# Editing a minibinder against a phage envelope protein

Target, a phage envelope protein from Pseudomonadota (possibly one domain of it): MDISIINDCKSLSLMGKISFPETIIKLTNSGVERYIIDLVGLNALYYGINGETYLSTIEYATQTVSTDFNTPIIKNTIADIQQHKINYITFLNCIIKAGCCHYEVFLKGKKVIYFGRDGSHHIEPFIS

Starting binder: SVEELERADDQLMEAMVQLARLIRAARQNGDKEAEARLNALYQQLVDQLTAVNTELWKRGVKFPYHQ

The 67-residue binder has two helices and a tail. Helix 1 lies across target M15, K17, G41, L42 and the stretch from T57 to A61. Helix 2 meets target Y60, A61 and the region from H84 to N93, while the tail runs past target H84 toward F20.

All structures and outcomes here are computed predictions, not measurements. Each trial edits the running best, initially the starting binder.

## Polar contacts on the helices

Trial 1 makes R24L and N53Y, and computed binding goes down sharply. Binder R24 starts with hydrogen bonds to the backbone of target G41 and L42, and binder N53 with bonds to target N87 and T90. Leucine's side chain cannot make such bonds, and tyrosine needs more room. Either could matter, but the edited binder has no reliable placement to inspect.

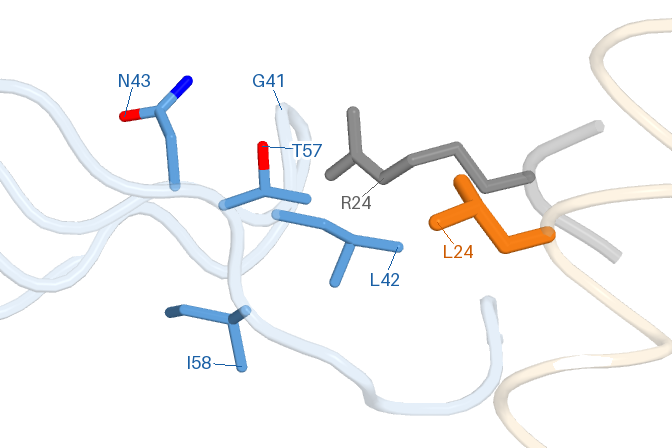
R24L near target G41, L42 and T57, with the old side chain gray, the new one orange and target residues blue. Dashes in these pictures mark polar contacts in a single prediction; the discussion ignores those that don't recur across predictions.

## The tail

With H66N and Q67R, trial 2 scores about level with the running best and is set aside. Binder N66 only grazes the surface where histidine rests on target F20, I81 and Y88. Binder R67 adds contact with target F91 and a hydrogen bond to Y114, so gains may offset losses.

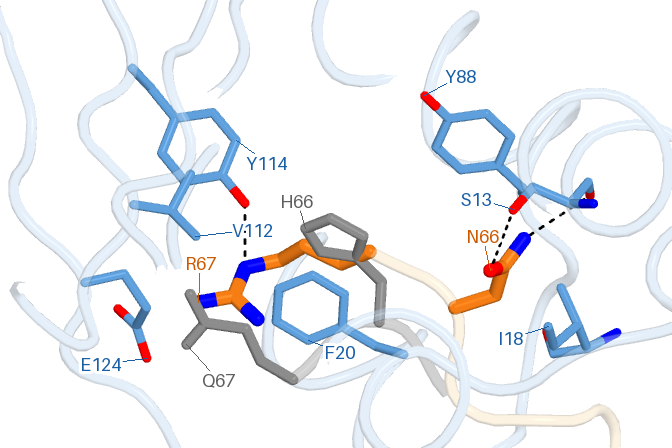
Q67R and H66N near target F20, Y88 and Y114, with the old binder overlaid on the new pose.

Trial 3 pairs F63L with Q67R and is expected to give a stronger binder. The smaller leucine preserves the backbone hydrogen bonds to target H84, and arginine again reaches target F91 and Y114. Binder D9 also gains a hydrogen bond to target N87. Leucine may let the binder settle more closely, though neither edit is tested alone. Both carry forward.

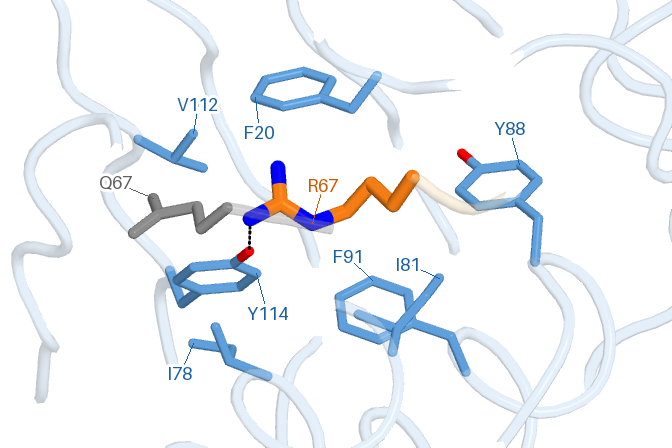
Q67R near target F20, F91 and Y114, with the old binder overlaid on the new pose.

## The helix flanks and the tail's tip

Trial 4, R21K and N39S, leaves computed binding essentially unchanged, and neither edit is kept. Lysine lies against target E59 as arginine does, with the same charge. Serine gives up only a faint contact with target A61.

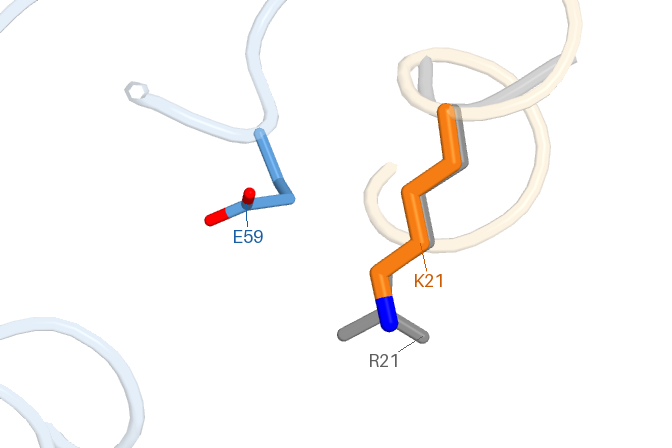
R21K beside target E59.

Q43S, N53D, W57L and R67F together put trial 5 below the running best. Binder D53 bonds to target N87 but loses asparagine's contacts with target I86 and T90. Binder F67 drops the bond to target Y114, while binder L57 still touches target K85. The thinner hydrogen-bond network may explain the decline.

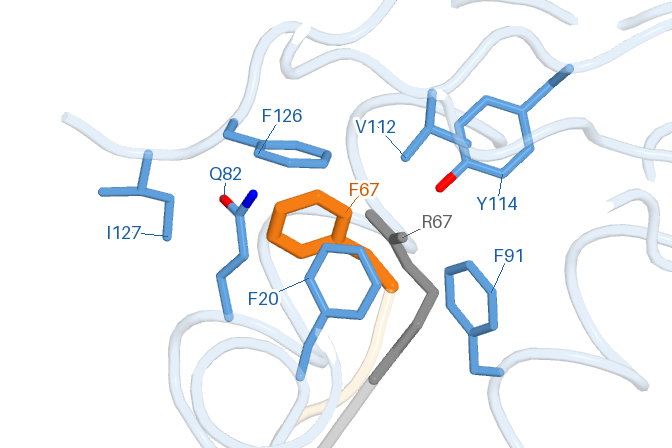
R67F among target F20, Q82, V112 and Y114.

Trial 6 combines R24A and Y65F, and a weaker binder is expected. Alanine cannot reach target L42 or T57, and phenylalanine retains target G16 but lets go of K17 and I18. A new salt bridge from binder R21 to target E59 apparently does not compensate.

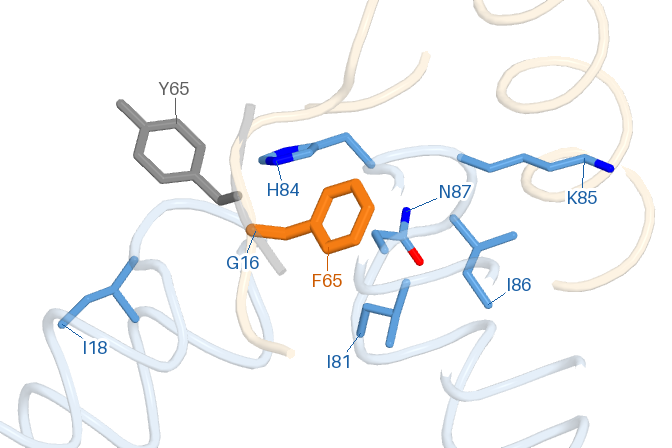
Y65F near target G16 and I18.

In trial 7, E14I, R27A, Q43M and V46E send computed binding far down. Binder I14 still touches target M15, binder M43 rests on target Q63, and binder E46 adds a hydrogen bond to target N93 and a salt bridge to K97. These contacts do not explain the loss, though stripping water from the new glutamate may be costly.

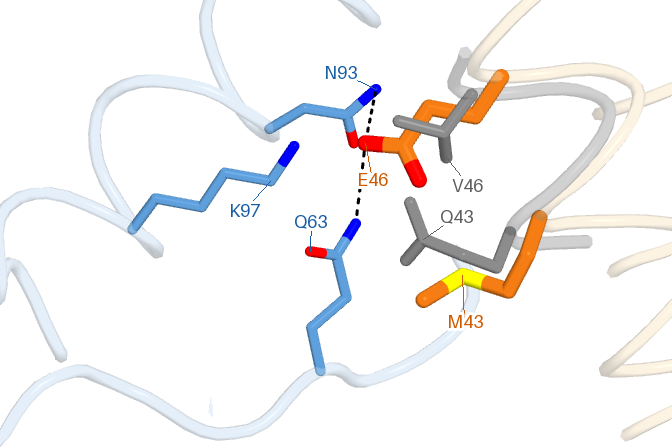
V46E and Q43M beside target Q63, N93 and K97.

Trial 8 introduces D10N, R27K, Y65R and R67A and roughly ties with the running best, which stays. The salt bridge from binder position 10 to target K17 becomes a hydrogen bond, and binder R65 puts a positive charge near that same lysine. Binder A67 loses arginine's contacts, while binder P64 gains some at target G16 to I18. The tail's tip therefore seems adaptable.

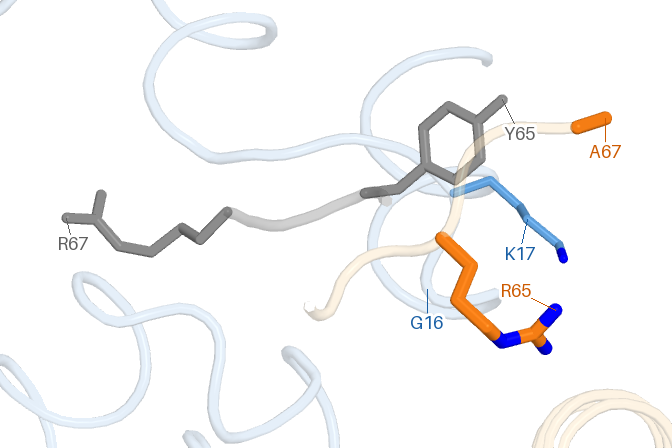
Y65R and R67A with target G16 and K17, the old binder overlaid on the new pose.

## The hydrophobic center

Trial 9 makes M13L, A20G, R21K and Y42F, and computed binding goes up. Binder L13 keeps methionine's hydrophobic partners, target M15 and I89. Binder F42 trades a hydrogen bond to the backbone of target A61 for packing against both Y60 and A61.

Binder G20 makes less contact with target E59 and Y60 than alanine does, but may let the helix approach more closely: binder I23 and R27 now touch target T62, and binder R24 bonds to target N43. No single edit can take the credit, and all four carry forward.

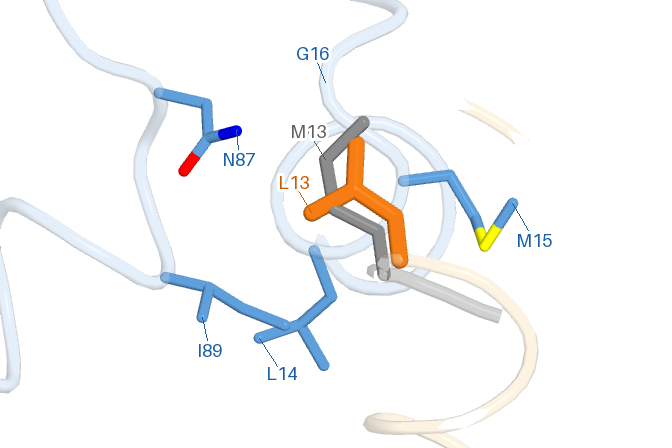
M13L among target M15, N87 and I89.

With L49P and Y65F, trial 10 scores far below the running best. Proline gives up leucine's contact with target I89 and probably distorts helix 2. Further along, binder W57 leaves target K85, and binder L63 loses its backbone pairing with target H84. A new backbone bond from binder F65 to target S19 seems a poor exchange.

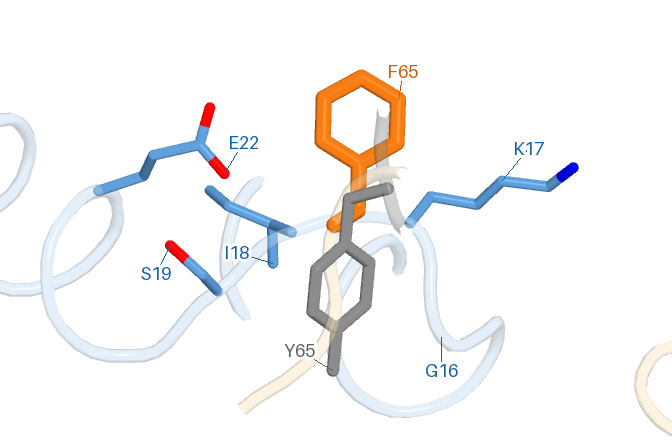
Y65F near target K17, I18 and S19.

## The target's loops and the surface between them

Trial 11, N39L and L63H, is expected to yield a much weaker binder. In the running best, binder N39 hydrogen-bonds to target T62 and binder L63 nestles against target I86 and N87. The edits remove a polar group from the first site and add one at the second, both plausible mismatches, but the new binding arrangement is uncertain.

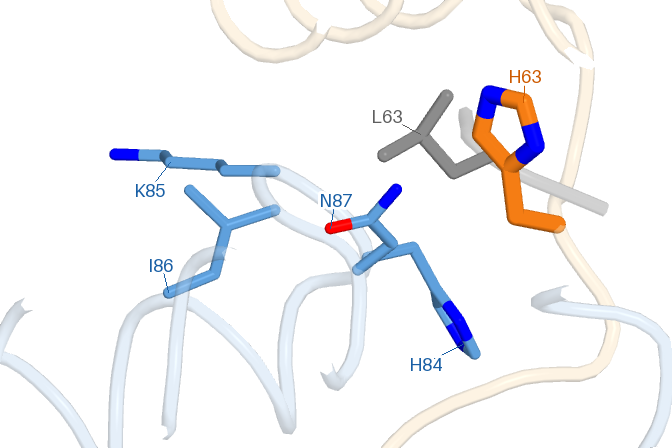
L63H beside target H84, I86 and N87.

L13E and R24F make up trial 12, where computed binding falls steeply. Glutamate bonds to target N87 but abandons M15 and I89, whose nonpolar side chains offer a charge little. Phenylalanine stays against target T57 without arginine's bonds to L42 and N43. Binder D10 also loses its salt bridge to target K17.

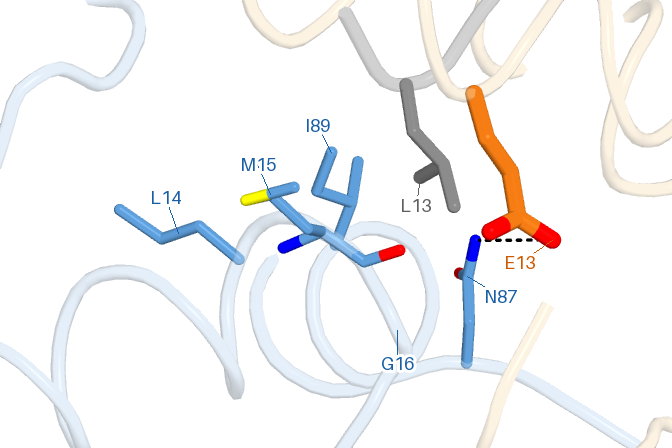
L13E among target M15, N87 and I89.

Trial 13 brings R27K, K32R, Q43L and W57Y, and scores below the running best. Binder K27 loses the bond to the backbone of target G41, and binder L43 the one to target K97. Contacts with target T62 also thin out. These losses seem the likelier cause, since binder Y57 keeps touching target K85 and binder position 32 stays off the interface.

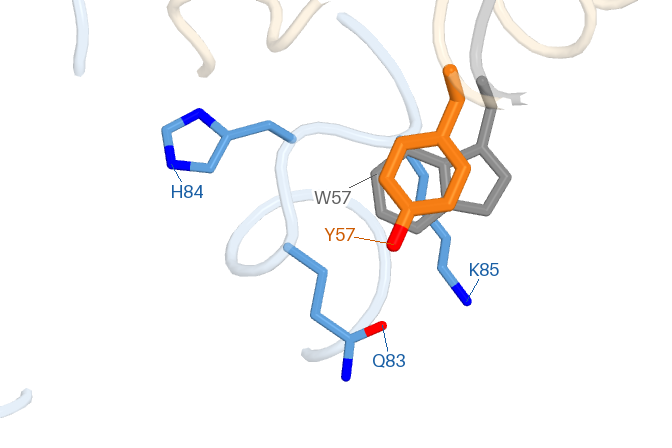
W57Y beside target H84 and K85.

For trial 14, with L13F, G20K, L63F and Y65V, the prediction is a far weaker binder. It sits differently on the target: binder F13 meets target I73, C94 and K97, binder K20 pairs with target D80, and both edited tail residues lack lasting contacts. Larger side chains at binder positions 13 and 20 may not fit the original site.

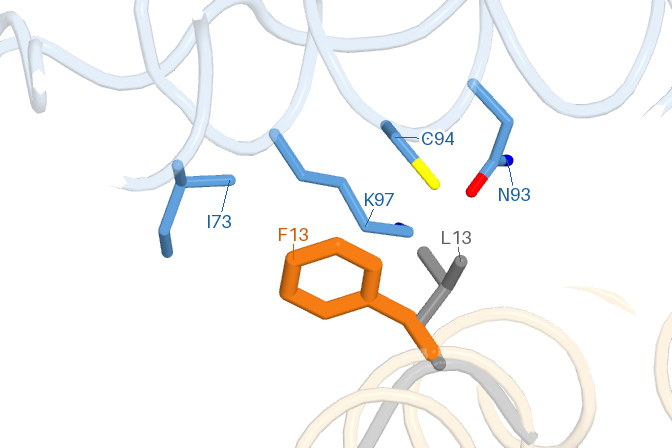
L13F near target I73, C94 and K97, with the old binder overlaid on the new pose.

Trial 15 applies L13Q, E14F, E35D and F42L and lands far below the running best. No dependable structure emerges, so only the old contacts offer clues. Glutamine would bring polarity to target M15 and I89, the shorter aspartate might miss target T62, and leucine removes the ring facing target Y60.

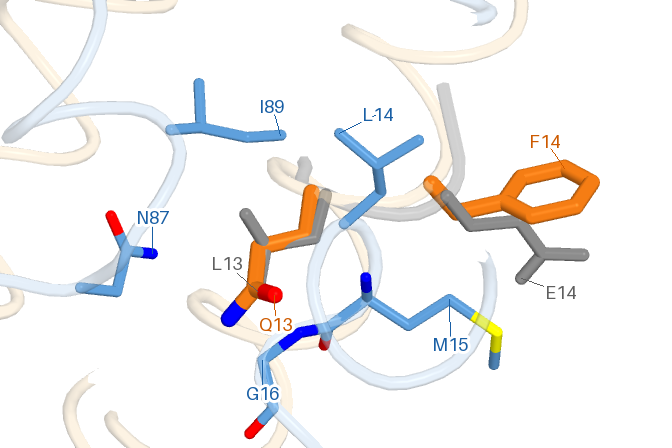
L13Q and E14F near target M15 and I89.

In trial 16, V17M, G20H, R24V and F42I lower computed binding greatly. The binder cannot be placed with confidence. Methionine and histidine may crowd the surface around target E59, valine cannot reproduce arginine's bonds to target L42 and N43, and isoleucine offers target Y60 no aromatic partner.

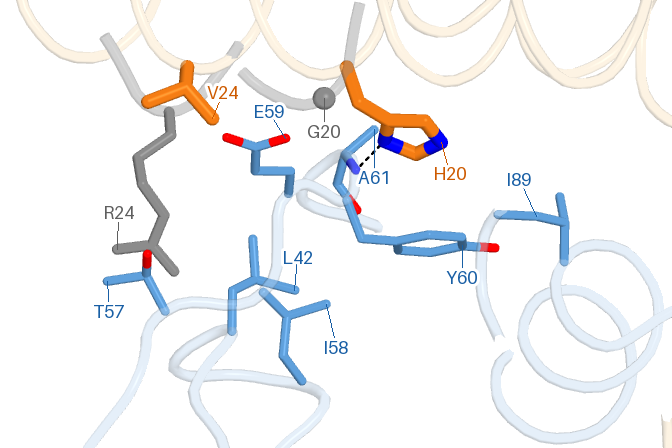
R24V and G20H near target L42, T57, E59 and Y60.

## The whole interface

The overall best design comes from trial 9. It carries M13L, A20G, R21K, Y42F, F63L and Q67R, and is expected to be a far stronger binder than the start, with a confidently modelled interface.

Final sequence: SVEELERADDQLLEAMVQLGKLIRAARQNGDKEAEARLNALFQQLVDQLTAVNTELWKRGVKLPYHR

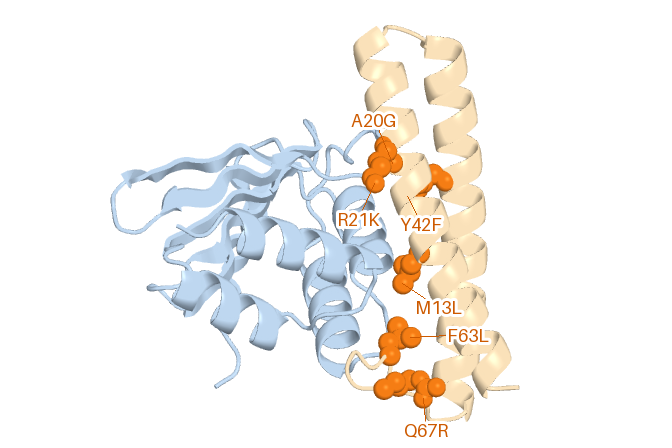
The final complex, with the target pale blue, the binder pale orange and side chains that differ from the start as orange spheres.

Because the edits come in groups, preferences at single positions are inferences. The predictions favor a hydrophobic center: a medium-sized nonpolar side chain at binder position 13 against target M15 and I89, leucine at 49 against target I89, and an aromatic ring at 42 against target Y60 and A61. Binder position 20 fares best when small, and leucine at 63 suits the spot where the tail's backbone pairs with target H84.

Around that center, the predictions favor hydrogen bonds: binder R24 to target L42 and N43, binder R27 to target G41, binder N39 to target T62, binder Q43 to target K97, and binder N53 to target N87. The tail's tip is more forgiving. They argue against replacing binder R24, putting polar or bulky groups at 13, enlarging 20, or introducing proline into helix 2.